Designing a minibinder against a putative bacterial acyl-CoA thioester hydrolase

The starting design was a 77-residue minibinder that lay against a putative bacterial acyl-CoA thioester hydrolase with one strand and one helix. All structures here were models, and each effect on binding was predicted by evaluating a modelled interface, with nothing measured.

Target sequence: MSLPAKRIRDSQATLSQLMHLADANPLGNIHGGAVMRLVDEVGGVCAARHVGRPVVTVAIDSMSFHSPIFVGNLVTVRASLNYVGRTSMEVGVRVEAEDVLTGACTHTNSAYLVYVAKDENGEPVEVPPLLAETPEEERRMAEGKLRQEERVRRRRARESRQQS

Starting binder sequence: GRLVSAKITVDGELTEELLADIAVFLLYIAFGHQEFRYDEDKNIYNEDDELVMSLKGVTPEELAEILDDVEFIYKKN

Predicted starting complex, target first:
Amino acid sequence: MSLPAKRIRDSQATLSQLMHLADANPLGNIHGGAVMRLVDEVGGVCAARHVGRPVVTVAIDSMSFHSPIFVGNLVTVRASLNYVGRTSMEVGVRVEAEDVLTGACTHTNSAYLVYVAKDENGEPVEVPPLLAETPEEERRMAEGKLRQEERVRRRRARESRQQS
Amino acid sequence: GRLVSAKITVDGELTEELLADIAVFLLYIAFGHQEFRYDEDKNIYNEDDELVMSLKGVTPEELAEILDDVEFIYKKN
């Protein structure tokens, strides 16, 4: 009846990219837009690997900005599933920037992105259940479930105000 | 475009440049990965170089109202 469960590690995605002058402002700071695009792309790959279907981004909850990124930094974006619902998937994404000349590495961004899987008609489709294999993965799954419950509560509250 | 729910947390300075970067990204998501760009005056253009909005002097709260269903959470250093 149900789809077979898949392990968190089966869908993990990583991308490293050397940041180019074309992505920077005149001061050499990489535009946040370039980073946010990488976050969504790598997060989308992770979600798509899990379900084997096209996915769309339906929520950003949350995306944080901690430190600037500079031209010449090696940016690494890592994505991993935290939690899945019936048709939805929350992906945690972490961004690090490395100064390759010094080896200094900073955590620059983090995000939780929510994707929904789509069938050939563009309708939401069920996704495989998610298997956590470690205590840390179990903790992230529990936290992701809480974030999903909060998102549903906030959506219902907004819908009620709009009906007023 | 597809409705996107967004909550943005900034742990540091939310510059006009970062705000514009966020706006363009949210439009990119909301319009199915359609490309947008902004100029030095923070005018935002679509793929056909048509002006879609201007962010000069726009606060994060005003942007959240324009984009609907967006929330900014930030701490100033």

The binder's first strand paired, backbone to backbone, with the target strand running from T57 to F65. Its first helix covered target G32, G33, M36, R37 and D40, with binder F25 reaching across to target I60 and M63. At the edge, binder D69 and E71 formed salt bridges with target R158 and R154. Every edit below was made to the binder.

Round 1. The edits were A6→D in the first strand, where alanine packed against target I60, and D11→K in the following loop, where the backbone hydrogen-bonded to target F65. Predicted affinity was lower. K11 kept its bond and lay against target F65 and H66, but D6 only grazed target I60 and D61, and backbone bonds to target V58 and I60 disappeared. A carboxylate beside a hydrophobic residue and another acid may have loosened the pairing, though neither edit was tested alone.

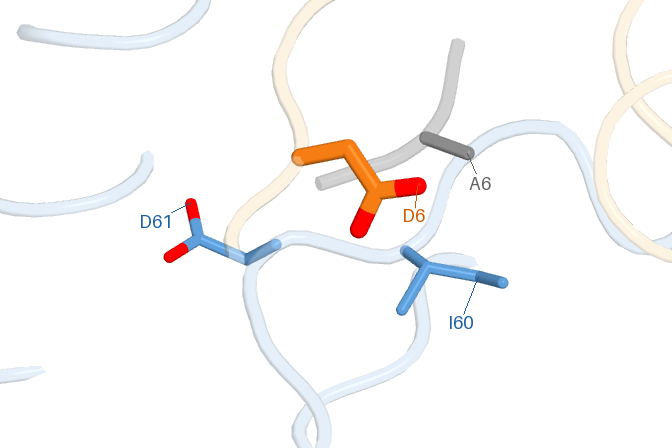
A6→D near target I60 and D61, with the old side chain in gray, the new one in orange and target residues in blue. Dashes in these pictures mark polar contacts in a single prediction; a bond that most other predictions lack is treated as absent in the text.

Round 2. D21→Y and F25→A both changed the first helix. D21 had rested on target H31, G32 and G33, hydrogen-bonding to the G32 backbone, while F25 touched target M36, R37, D40, I60 and M63. The calculation strongly disfavored the pair. The variant could not be placed reliably, so any explanation is tentative: tyrosine may have been too bulky against the glycines, alanine may have left a cavity, or both.

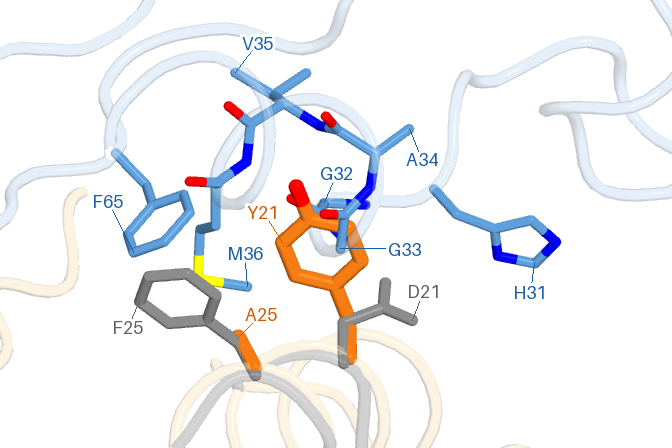
D21→Y and F25→A laid onto the earlier design's pose, with target H31 through M36 and F65.

Round 3. R2→A and L3→N altered the N-terminal loop, where R2 had no consistent partner and L3 just brushed target V58. Predicted affinity was essentially unchanged, and the starting design stayed in place. Neither new residue held a contact, suggesting that this end contributed little.

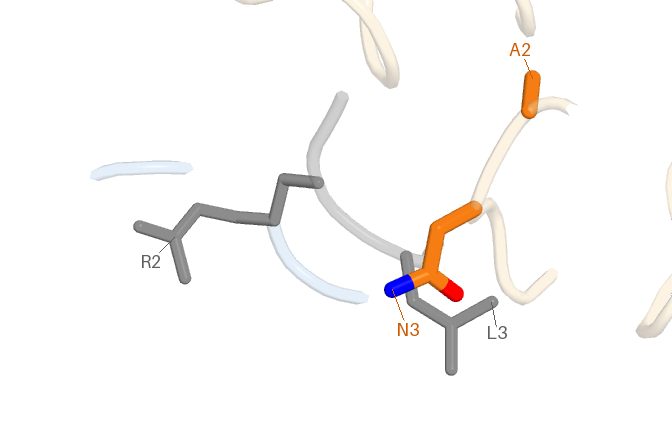
R2→A and L3→N, with the old binder laid onto the new pose and no target residue near enough to draw.

Round 4. K7→R in the first strand came with I29→L in the first helix. K7 had made backbone bonds to target I60 and M63, touched target S62 and formed a salt bridge with target D61; I29 had packed against target D40 and T57. Predicted affinity was higher, and this became the best design so far. R7 kept the lysine's interactions and also reached target R154, despite their shared charge. L29 touched target T57 and I60, trading an acidic neighbour for a hydrophobic one. Either change could have helped, evidently enough to offset the loss of binder H33's hydrogen bond to target D40 and binder F25's contact with target M63.

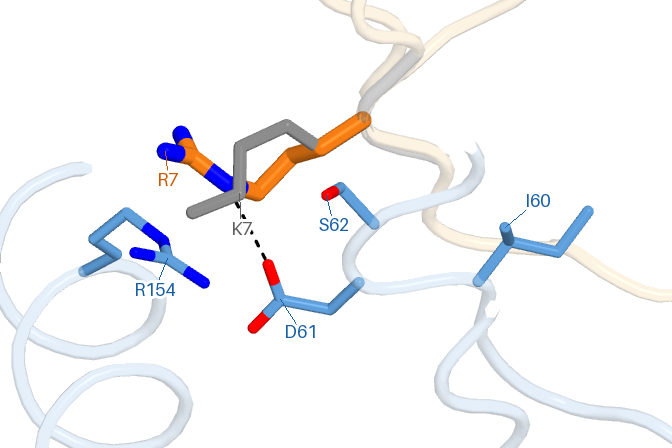
K7→R with target I60, D61, S62 and R154.

Round 5. L3→I changed the loop residue that skimmed target V58. The calculation was about neutral, and the edit was not kept. Isoleucine made the same faint contact, consistent with a position too peripheral to matter much.

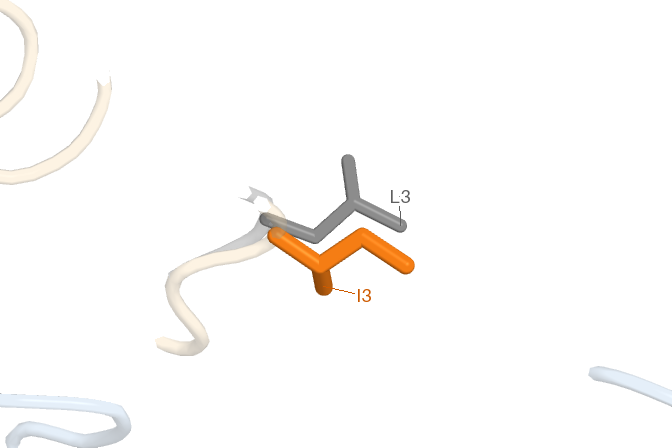
L3→I, with no target residue close enough to be drawn.

Round 6. E17→G removed a first-helix side chain that lay against target N25 and H31 and hydrogen-bonded to both. This single edit was disfavored by the calculation. Glycine made no lasting contact, so the lost polar interactions were the likely cause, perhaps compounded by glycine's tendency to destabilize helices.

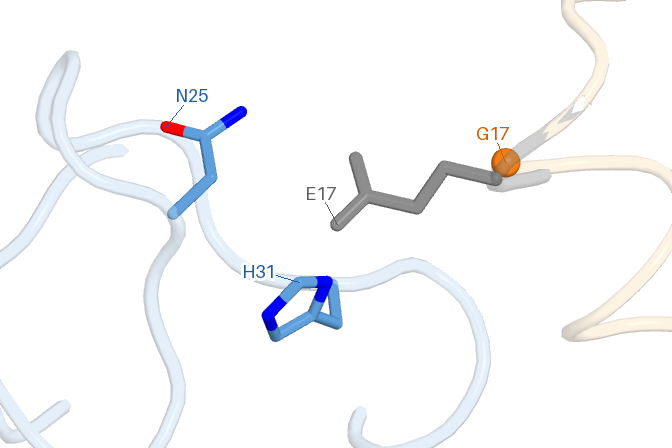
E17→G with target N25 and H31.

Round 7. I8→W replaced a strand residue touching target F65, and F25→W replaced the helix ring then resting on target M36, D40 and I60. Predicted affinity was much lower than for the best design so far. W8 spread over target M36, M63 and F65, and W25 added target M63, but binder T9 lost its backbone bond to target F65 and binder E17 no longer packed on target H31. Two tryptophans reaching for the same methionines may have crowded the interface; their separate effects were unknown.

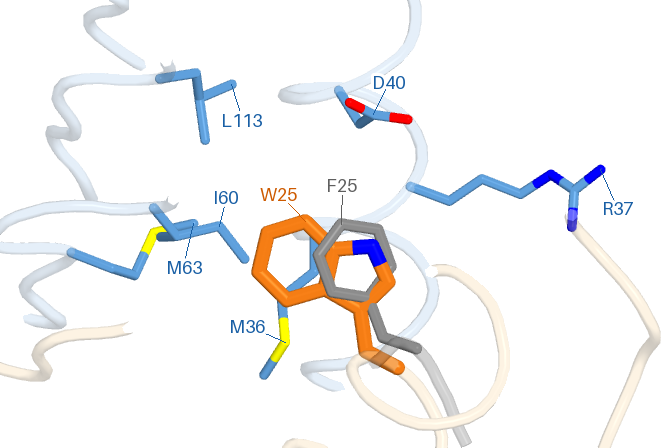
F25→W with target M36, R37, D40, I60, M63 and L113.

Round 8. D11→S and D68→Y were both loop edits. D11 by then only grazed target F65 and H66, while D68 formed a salt bridge with target R158. Predicted affinity stayed about level, and neither edit was carried forward. S11 hydrogen-bonded to target H66 and the F65 backbone, and Y68 lay against target R158 and hydrogen-bonded to target Q162. These gains may simply have balanced the lost salt bridge.

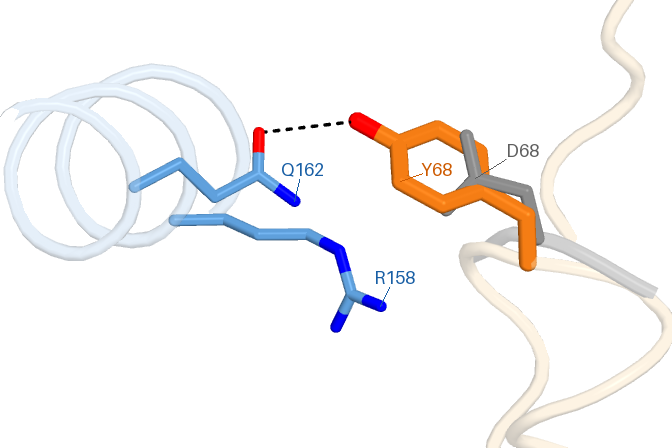
D68→Y with target R158 and Q162.

Round 9. F25→Y added a hydroxyl to the ring against target M36, D40 and I60, and Y28→F removed one from the helix residue on target R37. The calculation disfavored this combination. F28 still touched target R37. Y25 hydrogen-bonded to target D40 and reached target R37 but left target I60, and binder E17 lost its packing on target H31. The hydroxyl may have drawn the ring away from a hydrophobic seat, although a cost from F28 could not be excluded.

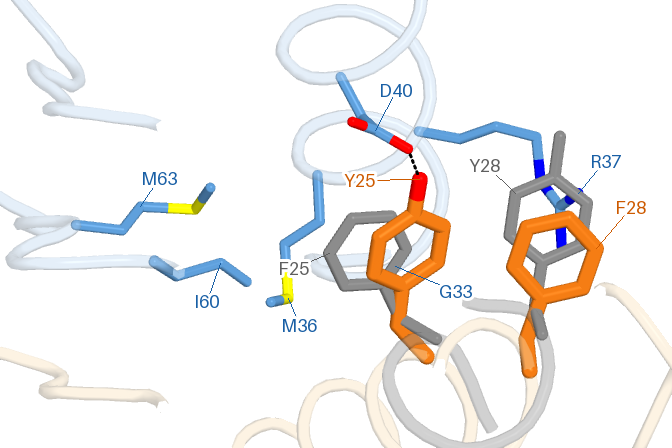
F25→Y and Y28→F with target G33, M36, R37, D40, I60 and M63.

Round 10. T9→H was paired with I22→R. In the strand, T9 had hydrogen-bonded to target S62, touched target S64 and made backbone bonds with target M63 and F65; in the helix, I22 had packed against target M36 and F65. The variant had lower predicted affinity. The backbones of H9 and binder R7 now bonded to target S62, with their bonds to target M63 gone, and R22 scarcely reached target G32. Both the shifted pairing and a charge replacing hydrophobic packing were plausible causes.

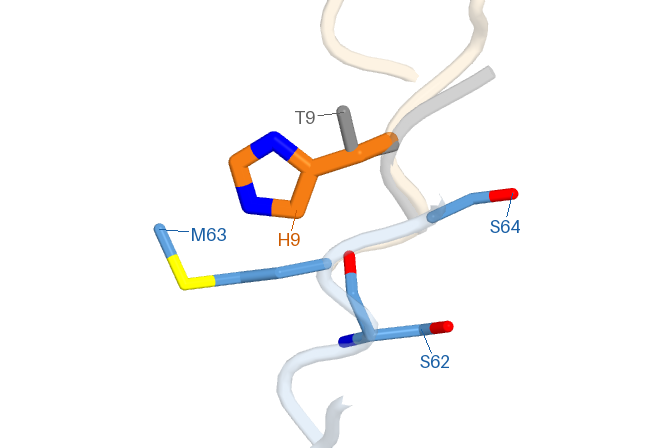
T9→H with target S62, M63 and S64.

Round 11. F25→I exchanged the ring on target M36, D40 and I60 for a branched side chain, and D69→E lengthened a loop residue salt-bridged to target R158. Predicted affinity was far lower. E69 kept the bridge, whereas I25 settled against target G32, M36, M63 and F65. Binder E17 lost its hydrogen bond to target H31, and binder T9 its backbone bond to target F65. This suggested that the helix had shifted, making position 25 the likelier cause.

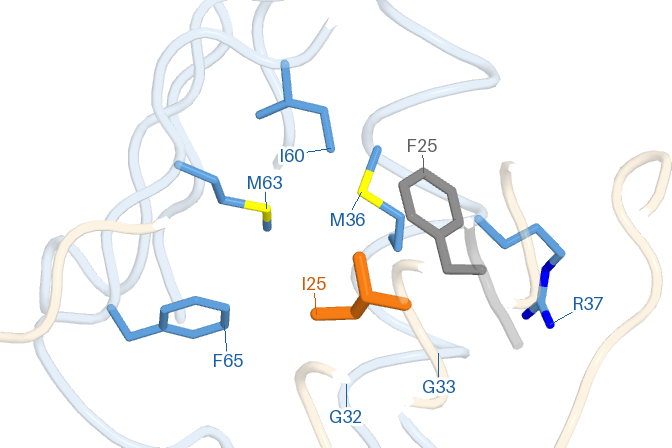
F25→I with target G32, G33, M36, R37, I60, M63 and F65.

Round 12. S5→E and R7→S both fell in the first strand. S5 had touched target A59 and made backbone bonds with target V58 and I60, while R7 lay against target D61, S62 and R154, forming a salt bridge with D61. The pair was disfavored by the calculation. E5 gained a bridge to target R158, but S7 made only backbone bonds, and binder I8 and T9 lost contacts with target F65. The new bridge apparently could not make up for those losses.

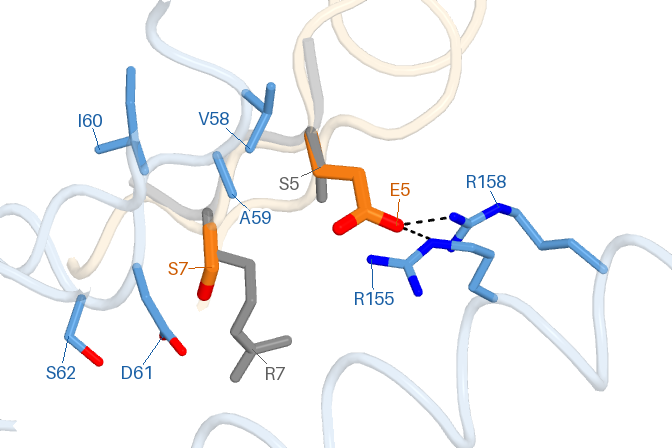
R7→S and S5→E with target V58 through S62, R155 and R158.

Round 13. T9→N changed the strand residue that hydrogen-bonded to target S62 and rested on target S64. The calculation favored it, making this the best design so far. N9 kept the backbone bonds to target M63 and F65 and hydrogen-bonded to both serines. Binder V10 gained a contact with target F65, and binder D11 a hydrogen bond to target H66. A compact amide, able to donate and accept hydrogen bonds, probably suited the serine pair and steadied this end of the strand.

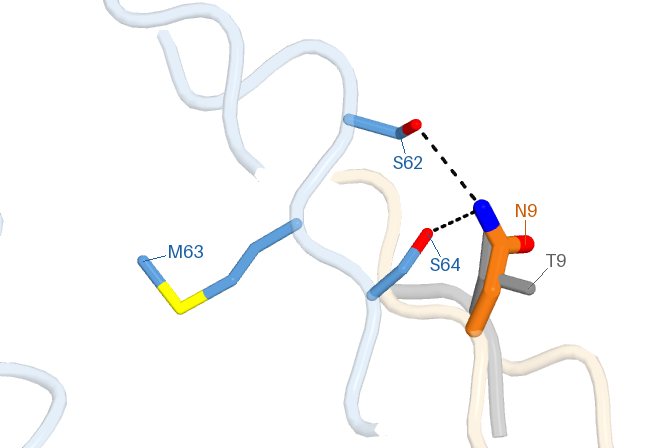
T9→N with target S62, M63 and S64.

Round 14. Y28→E replaced the helix ring lying on target R37, and Y38→F altered a second-strand residue that only brushed target H31. Predicted affinity came out much lower. Neither new residue held a contact, and binder N9, V10 and D11 lost interactions with target F65. Glutamate formed no salt bridge with target R37, so an aromatic face probably suited that arginine better, though the edits were not separated.

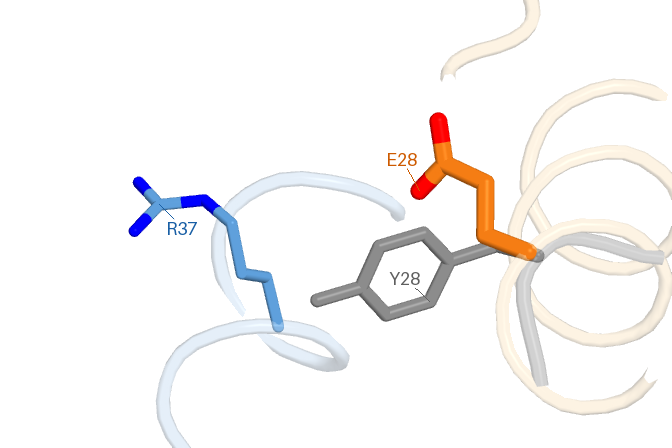
Y28→E with target R37.

Round 15. I8→Y changed the first-strand residue against target F65, and I73→T changed a fifth-strand residue with no consistent target contact. Predicted affinity was higher, and both edits were kept. T73 stayed clear of the target, while Y8 covered target M36, M63 and F65. A few contacts lapsed, including binder I22's with target F65 and binder E17's hydrogen bond to target H31. Fuller hydrophobic packing at position 8 was the likely gain, but T73 may have contributed. W8 had reached the same residues in round 7, so that variant's lower predicted affinity may have reflected tryptophan's extra bulk or the accompanying W25.

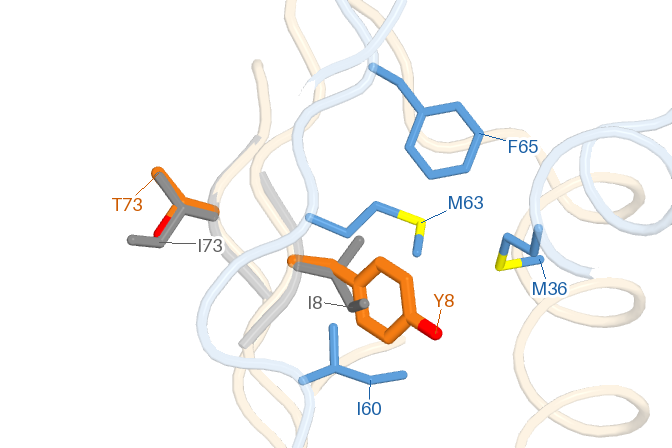
I8→Y and I73→T with target M36, I60, M63 and F65.

The round 15 design was the best overall, carrying K7→R, I8→Y, T9→N, I29→L and I73→T. Its predicted affinity was far higher than the starting design's, and its interface was modelled with confidence.

Final binder sequence: GRLVSARYNVDGELTEELLADIAVFLLYLAFGHQEFRYDEDKNIYNEDDELVMSLKGVTPEELAEILDDVEFTYKKN

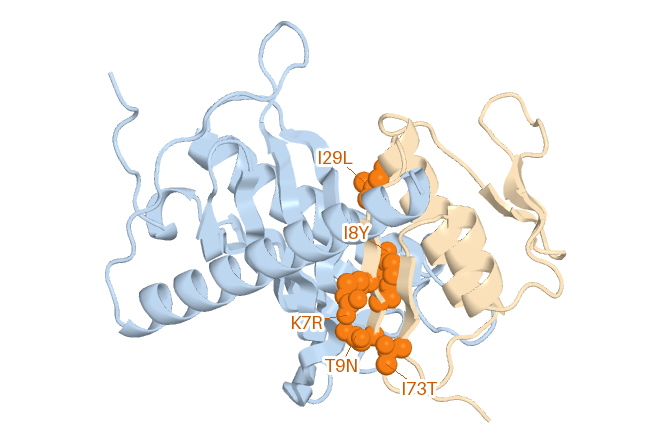
The final complex, with the target in pale blue, the binder in pale orange and side chains that differ from the start as orange spheres.

The predictions favored a binder strand paired with target I60 through F65, carrying a small nonpolar residue at 6, arginine at 7 beside target D61, tyrosine at 8 over the M36, M63 and F65 patch, and asparagine at 9 between target S62 and S64. On the helix, they favored glutamate at 17 for target N25 and H31, a compact polar residue at 21, hydrophobic residues at 22 and 29, phenylalanine at 25 and an aromatic ring at 28 against target R37. Only the preferences at 9 and 17 rested on single edits. Binder positions 2, 3 and 68 appeared tolerant. The calculation disfavored every variant that replaced F25, along with those that put charge at 6, 22 or 28 or removed the long side chains at 7 or 17, and added contacts did not compensate when the strand pairing was disturbed.